# Fitting a nanobody to the LexA repressor

The binder covers a mostly helical patch of the LexA repressor from Pseudomonadota, where phenylalanines and alanines lie among charged side chains and short loops. The binder is a nanobody (VHH), whose binding loops are CDR1, CDR2 and CDR3.

Target sequence: MLRITTRQQEILEFIRNALENFGAPPTRAEIATAFGFASHNAAEEHLRALARKGLITLEPGSARGIRLVEQLGLPLIGSVADRQCRRR

Starting nanobody: QVQLVESGGGLVQAGASLRLSCAASGSISNYIILAMGWYRQAPGKQRELVAAIYTFDTNTNYADSVKGRFTISRDRAKNMVYLQMNSLKPEDTAVYYCNFKLFGAGGTQDSWGQGTQVTVSS

Predicted structure:
């Protein structure tokens, strides 16, 4: 079972809200401003942590290259059943 | 467009308290508010940050000269920000400006109020 911290959930909701309302995800600078982070690097570390948990994907070299991983109405928390989705 | 209106300024004696309010109106629902803050500008000086609050964090940022005397707070439902100013000193005399940092379809922008005068006499 994958645990999401309160801060991680808030960042995911912010990304979702930006996508729904404006059709584009926020930049690291916008995340840092919204969450009071000291630097863009702090925002990036949070994004990398979310990506490692399979909750988002990050596109290299793109300021707005964040996509939410939401499929088939499943919860945000990834689970043990990953082996069933493996491709050969 | 977003319009900010400050209120609550005035003339007070040293040691007194004032509470500033800032109300947002207009197309505020077209934006996500990233941060809200208060700045001040005394005659002949540059505008300086007094206090800031971030939408998704309880941490605040205060100028050293106001720590322990001023408190920033917000009303999320009403899109309002407040500055409680206690133990006022003559050096707090300035025009106080409200600032919202907004995120919308065109990216991030700053919205500013027209300012409210605070004068502290000794």
């Amino acid at each position: 079972m994958l645990r999401i911290t309160t801060r991680q959930q808030e960042i995911l909701e912010f990304i979702r809200n930006a996508l729904e309302n404006f059709g584009a995800p926020p930049t690291r600078a916008e995340i840092a401003t919204a969450f009071g982070f000291a630097s863009h690097n702090a925002a990036e570390e949070h994004l990398r942590a979310l990506a490692r948990k399979g909750l988002i994907t990050l596109e290299p070299g793109s300021a707005r290259g964040i996509r939410l991983v939401e499929q088939l109405g499943l919860p945000l928390i990834g689970s043990v059943a990953d082996r069933q989705c493996r491709r050969r | 467009q977003v319009q900010l209106v400050e209120s609550g300024g005035g003339l007070v004696q040293a040691g007194a308290s004032l509470r500033l309010s800032c109300a947002a109106s207009g197309s505020i629902s077209n934006y996500i508010i990233l941060a809200m803050g208060w700045y001040r500008q005394a005659p002949g000086k540059q505008r300086e940050l007094v206090a800031a609050i971030y939408t998704f964090d309880t941490n605040t940022n205060y100028a050293d000269s106001v720590k322990g005397r001023f408190t920033i707070s917000r009303d999320r439902a009403k899109n309002m920000v407040y500055l409680q100013m206690n133990s006022l000193k003559p050096e707090d005399t300035a025009v106080y400006y409200c600032n919202f940092k907004l995120f919308g379809a065109g990216g991030t922008q700053d919205s500013w109020g027209q300012g409210t005068q605070v004068t502290v006499s000794s």

All structures and rankings here are computed, and none has been tested by experiment. Numbering runs sequentially along each chain, with no antibody scheme. Residues belong to the binder unless marked as the target's.

## Round 1: Phe56 to Glu

Problem: Phe56 in CDR2 rests against target Phe14, Ala34 and Phe35, and shares a backbone hydrogen bond with that alanine. What does a carboxylate do here?

Solution: The design ranks about level and is not kept. Its pose is uncertain, leaving the tie unexplained.

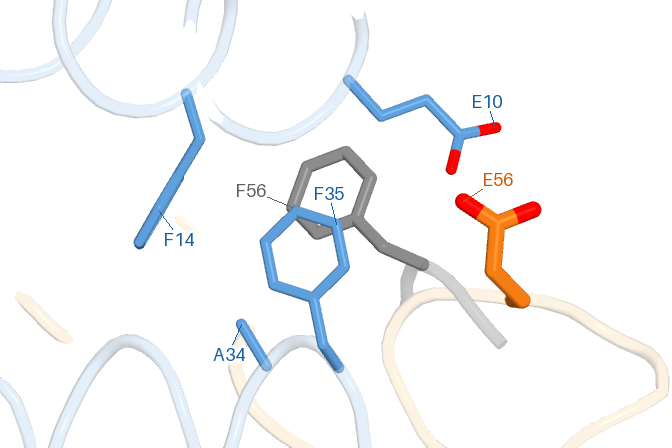
Phe56 to Glu, overlaid on the earlier pose near target Phe14 and Phe35, with the old side chain gray, the new orange and target residues blue. Throughout, dashed lines are the polar contacts of just the one model drawn; the discussion ignores those that don't recur across predictions.

## Round 2: Phe56 to Met, Phe103 to Trp

Problem: Phe103 in CDR3 touches target Phe14, Ala18, Phe22, Pro26 and Glu30. What if its ring grows while Phe56 becomes a flexible methionine?

Solution: The pair ranks lower. No reliable pose emerges, and neither mutation can be blamed alone.

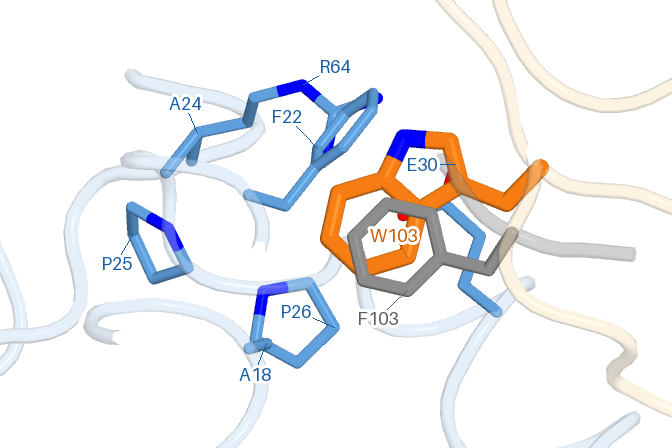
Phe103 to Trp near target Ala18, Phe22, Pro26 and Glu30.

## Round 3: Leu34 to Arg, Thr108 to Ser

Problem: Leu34 in CDR1 sits against target Phe14, Glu30, Thr33 and Ala34, and Thr108 in CDR3 hydrogen-bonds to that glutamate. How do arginine and serine fare?

Solution: They rank lower, with no dependable pose. Arginine may fit the leucine's partly nonpolar site poorly, despite the nearby acid.

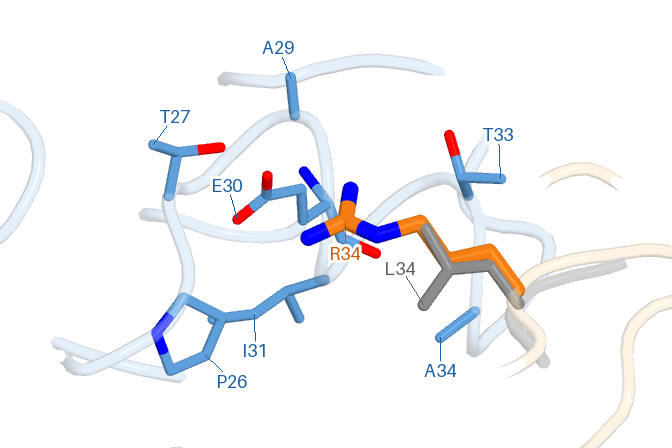
Leu34 to Arg, overlaid on the earlier pose near target Glu30, Thr33 and Ala34.

## Round 4: Gly104 to Tyr

Problem: Gly104 in CDR3 only grazes target Phe22. What does adding a ring do?

Solution: This variant ranks lower and cannot be placed confidently. The loop may need glycine's small size or flexibility.

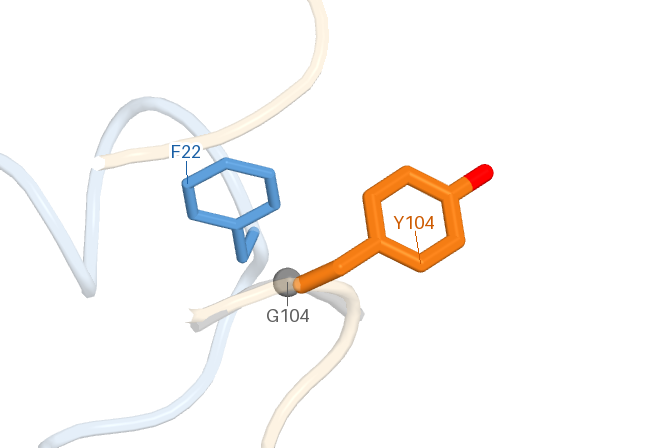
Gly104 to Tyr beside target Phe22.

## Round 5: Ala105 to Arg

Problem: Ala105 in CDR3 also just brushes target Phe22. How does a long, charged side chain compare?

Solution: It ranks higher and becomes the running best. Arg105 lies against target Phe22, probably because it reaches a ring that alanine scarcely can.

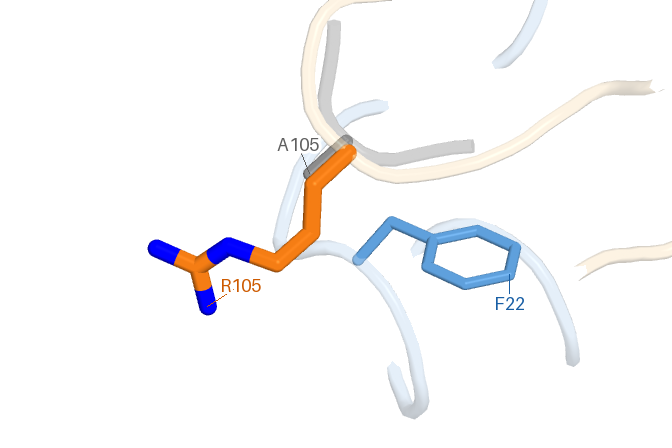
Ala105 to Arg beside target Phe22.

## Round 6: Leu34 to His, Phe103 to Asn

Problem: Leu34 and Phe103 both contact target Phe14 and Glu30. What happens when both turn polar?

Solution: The result ranks far lower. The pose is unresolved, but lost hydrophobic packing is a plausible cause.

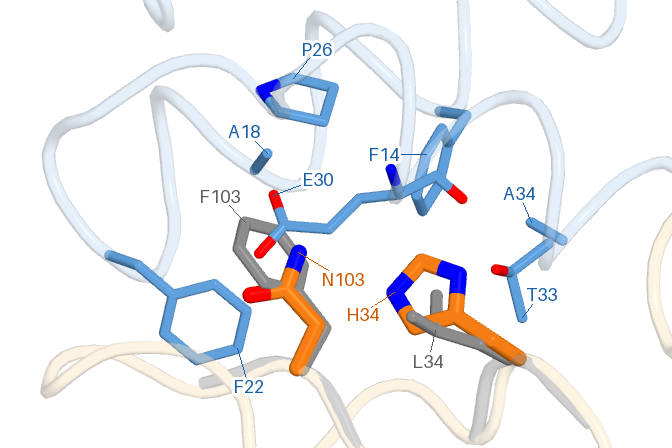
Leu34 to His and Phe103 to Asn, overlaid on the earlier pose near target Phe14, Phe22 and Glu30.

## Round 7: Leu34 to Phe

Problem: Leu34 lies between target Phe14 and the helix bearing target Ala34. What if it stays nonpolar but becomes aromatic?

Solution: This mutation alone ranks far lower, without a trustworthy pose. Shape apparently matters here, and the ring may be too bulky.

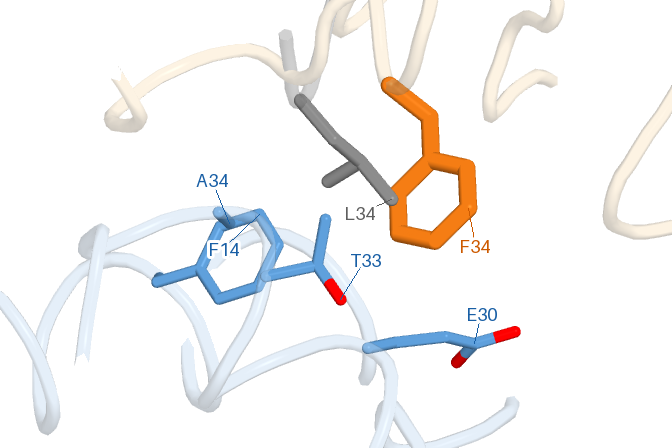
Leu34 to Phe among target Phe14, Glu30, Thr33 and Ala34.

## Round 8: Tyr54 to Phe, Phe56 to Tyr, Asp57 to Trp

Problem: In CDR2, Tyr54 touches target Gly36, while Phe56 and Asp57 meet target Phe35. How does a new set of rings fare?

Solution: Together they rank far lower. With three changes and no settled pose, the cause is unclear.

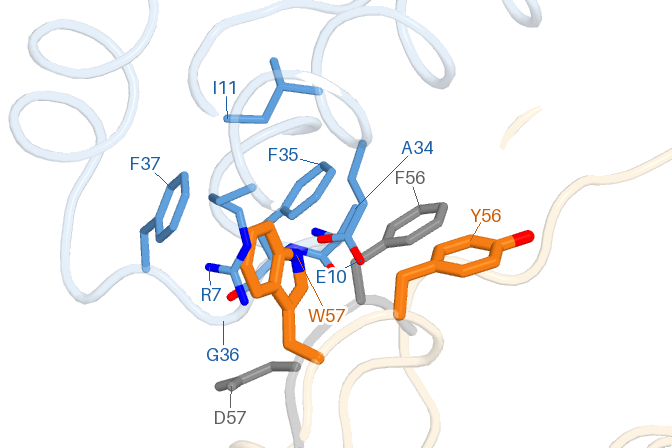
Phe56 to Tyr and Asp57 to Trp, overlaid on the earlier pose near target Arg7, Ala34 and Phe35.

## Round 9: Phe56 to Trp

Problem: Phe56 nestles against target Phe14, Ala34 and Phe35. What does a larger ring do?

Solution: Tryptophan ranks lower, and its placement is uncertain. Since glutamate ties at this position, extra bulk may cost more than losing the ring.

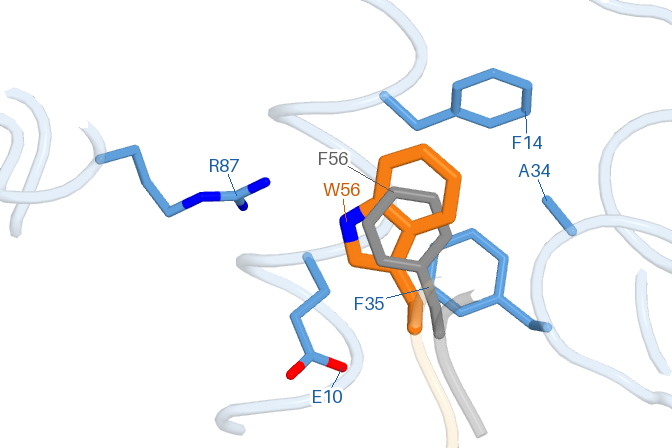
Phe56 to Trp near target Phe14, Ala34 and Phe35.

## Round 10: Asn30 to Asp, Phe56 to Leu, Gly107 to Ser

Problem: Asn30 in CDR1 skims target Phe22, and Gly107 in CDR3 skims target Glu30 and Arg64. What if both change along with the closely packed Phe56?

Solution: The trio ranks far lower. No firm pose shows which mutation is responsible.

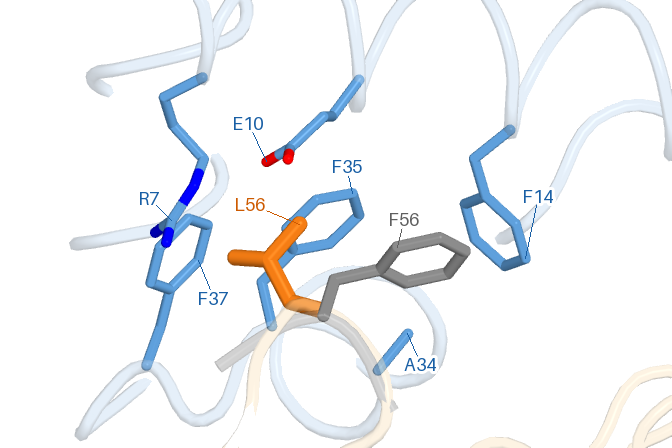
Phe56 to Leu, overlaid on the earlier pose near target Phe14, Ala34 and Phe35.

## Round 11: Thr55 to Ser, Thr108 to Ser

Problem: Thr55 in CDR2 shares a backbone hydrogen bond with target Ala34, and Thr108 bonds to target Glu30 through backbone and side chain. What if each loses a methyl group?

Solution: The design ranks higher, and both serines carry forward. These bonds persist, while Phe103 loses contact with target Phe14, so the contacts do not explain the gain. Ser108 being acceptable here points toward Arg34 as the trouble in round 3.

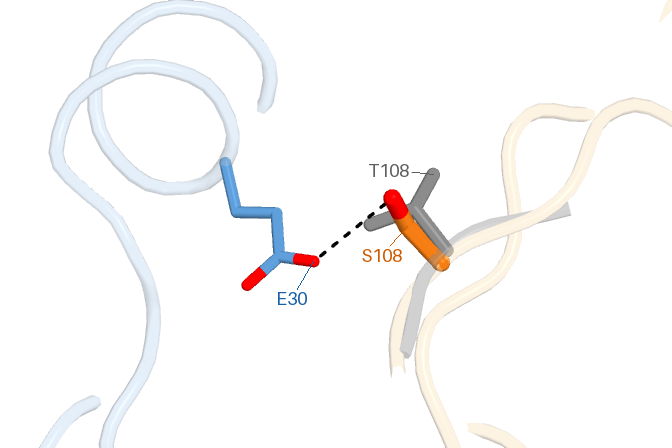
Thr108 to Ser beside target Glu30.

## Round 12: Leu34 to Gln, Tyr54 to Asn, Gly104 to Ile

Problem: Leu34 contacts the target's helices, Tyr54 meets target Gly36, and Gly104 grazes target Phe22. What follows from changing all three loops?

Solution: The variant ranks lower and adopts a different pose. Gln34 touches target Phe14 and Asn17, hydrogen-bonding to the former's backbone. Asn54 moves to target Phe22, and Ile104 has no steady partner. The new contacts seemingly fail to make up for the old.

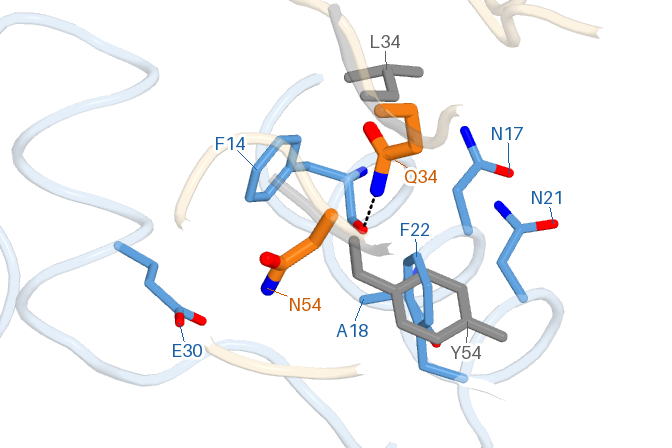
Leu34 to Gln and Tyr54 to Asn near target Phe14, Asn17 and Phe22, with the old binder overlaid on the new pose.

## Round 13: Asp57 to Ser

Problem: In the running best, Asp57 forms a salt bridge with target Arg7 and touches target Phe35. How does a small, neutral residue compare?

Solution: Serine ranks higher and is kept. The salt bridge goes, the contact with target Phe35 stays, and Ile32 in CDR1 now reaches target Asn17. A small adjustment in packing may outweigh the lost charge pair.

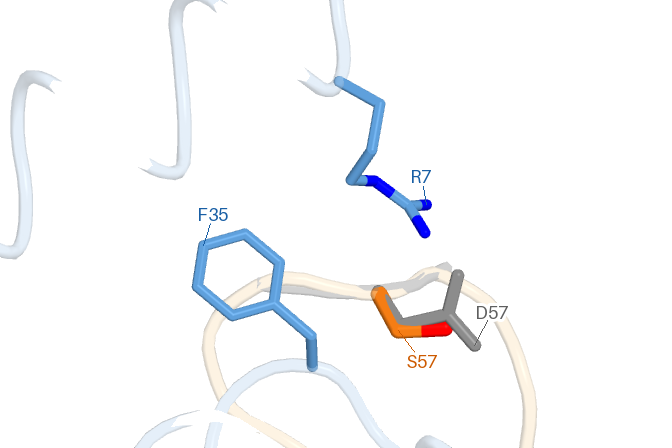
Asp57 to Ser near target Arg7 and Phe35.

## Round 14: Asn30 to Leu, Met36 to Gln, Phe103 to Leu

Problem: Asn30 brushes target Phe22, Met36 in CDR1 has no steady target contact, and Phe103 meets target Ala18, Phe22, Pro26 and Glu30. How does this combination fare?

Solution: Ranking higher, it becomes the running best. Leu103 lies against target Phe14 and Phe22, and Arg105 gains a hydrogen bond to the latter's backbone. Leu30 and Gln36 add no contacts. Leucine may seat CDR3 better, though no mutation is tested separately.

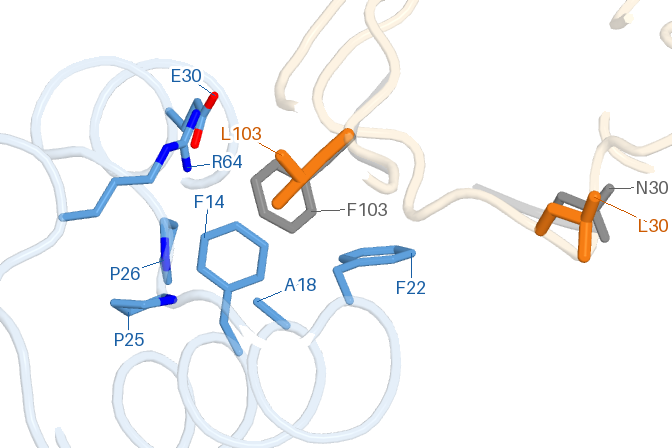
Phe103 to Leu and Asn30 to Leu, with target Phe14, Ala18, Phe22 and Pro26.

## Round 15: Arg105 to Ile

Problem: Arg105 rests on target Phe22 and hydrogen-bonds to the backbone of target Asn21 and Phe22. What does a nonpolar replacement do?

Solution: The rank is essentially unchanged, so arginine stays. Ile105 keeps the packing without the bonds, suggesting that covering the ring matters most.

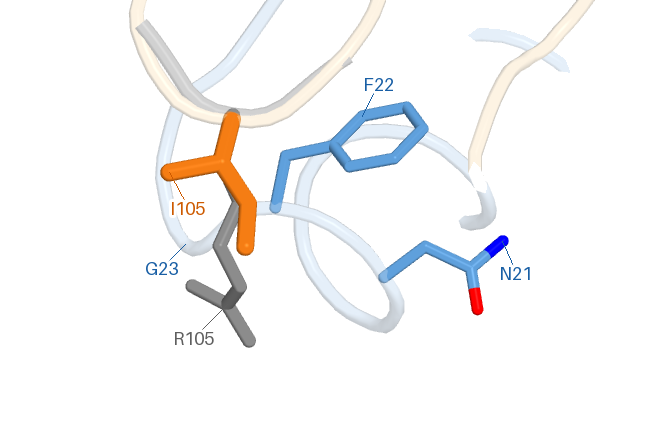
Arg105 to Ile near target Asn21, Phe22 and Gly23.

## Round 16: Tyr54 to Ile

Problem: Tyr54 lies against target Gly36. What happens when a branched chain replaces its ring?

Solution: The design ranks far lower. Ile54 touches target Phe35 and Gly36, but Ser55 loses its backbone bond to target Ala34, and Ser57 leaves target Phe35. The flat tyrosine probably helps hold CDR2 in position.

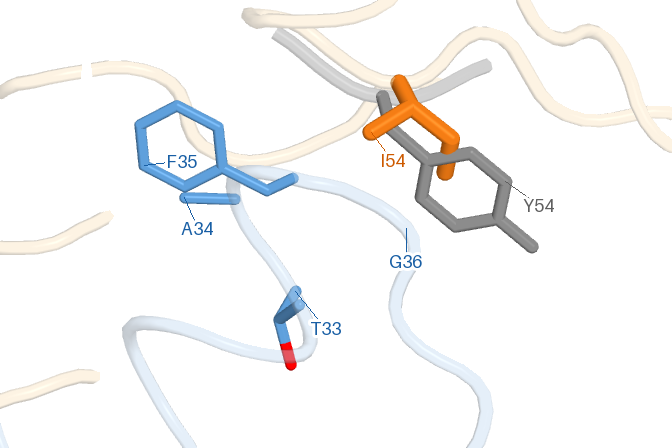
Tyr54 to Ile near target Ala34, Phe35 and Gly36.

## What this target wants

The overall best design comes from round 14. It ranks far higher than the start, has a confidently predicted interface, and carries Leu30, Gln36, Ser55, Ser57, Leu103, Arg105 and Ser108.

Final nanobody: QVQLVESGGGLVQAGASLRLSCAASGSISLYIILAQGWYRQAPGKQRELVAAIYSFSTNTNYADSVKGRFTISRDRAKNMVYLQMNSLKPEDTAVYYCNFKLLGRGGSQDSWGQGTQVTVSS

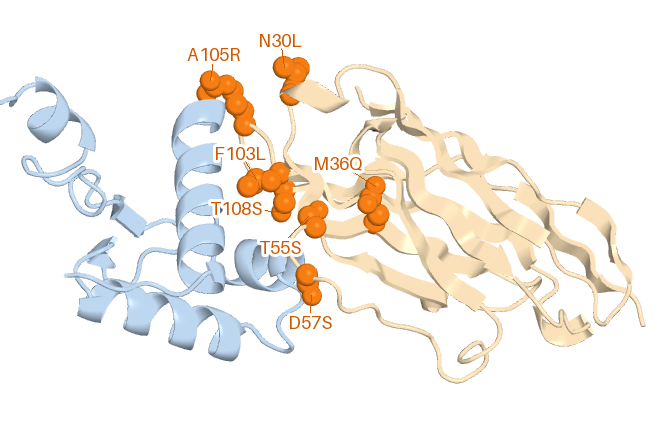
The final complex, with the target pale blue, the binder pale orange and the changed side chains as orange spheres.

The predictions favor nonpolar cover for target Phe14 and Phe22, supplied by Ile32, Leu34, Phe56 and Leu103, plus a side chain at 105 larger than alanine, either arginine or isoleucine. They also favor Tyr54 against target Gly36 and small serines at 55, 57 and 108, preserving hydrogen bonds to target Ala34 and Glu30. The salt bridge to target Arg7 appears dispensable.

The clearest things to avoid are phenylalanine at 34, isoleucine at 54, tryptophan at 56 and tyrosine at 104. Polar residues at 34 also rank lower, though they are tried only alongside other mutations.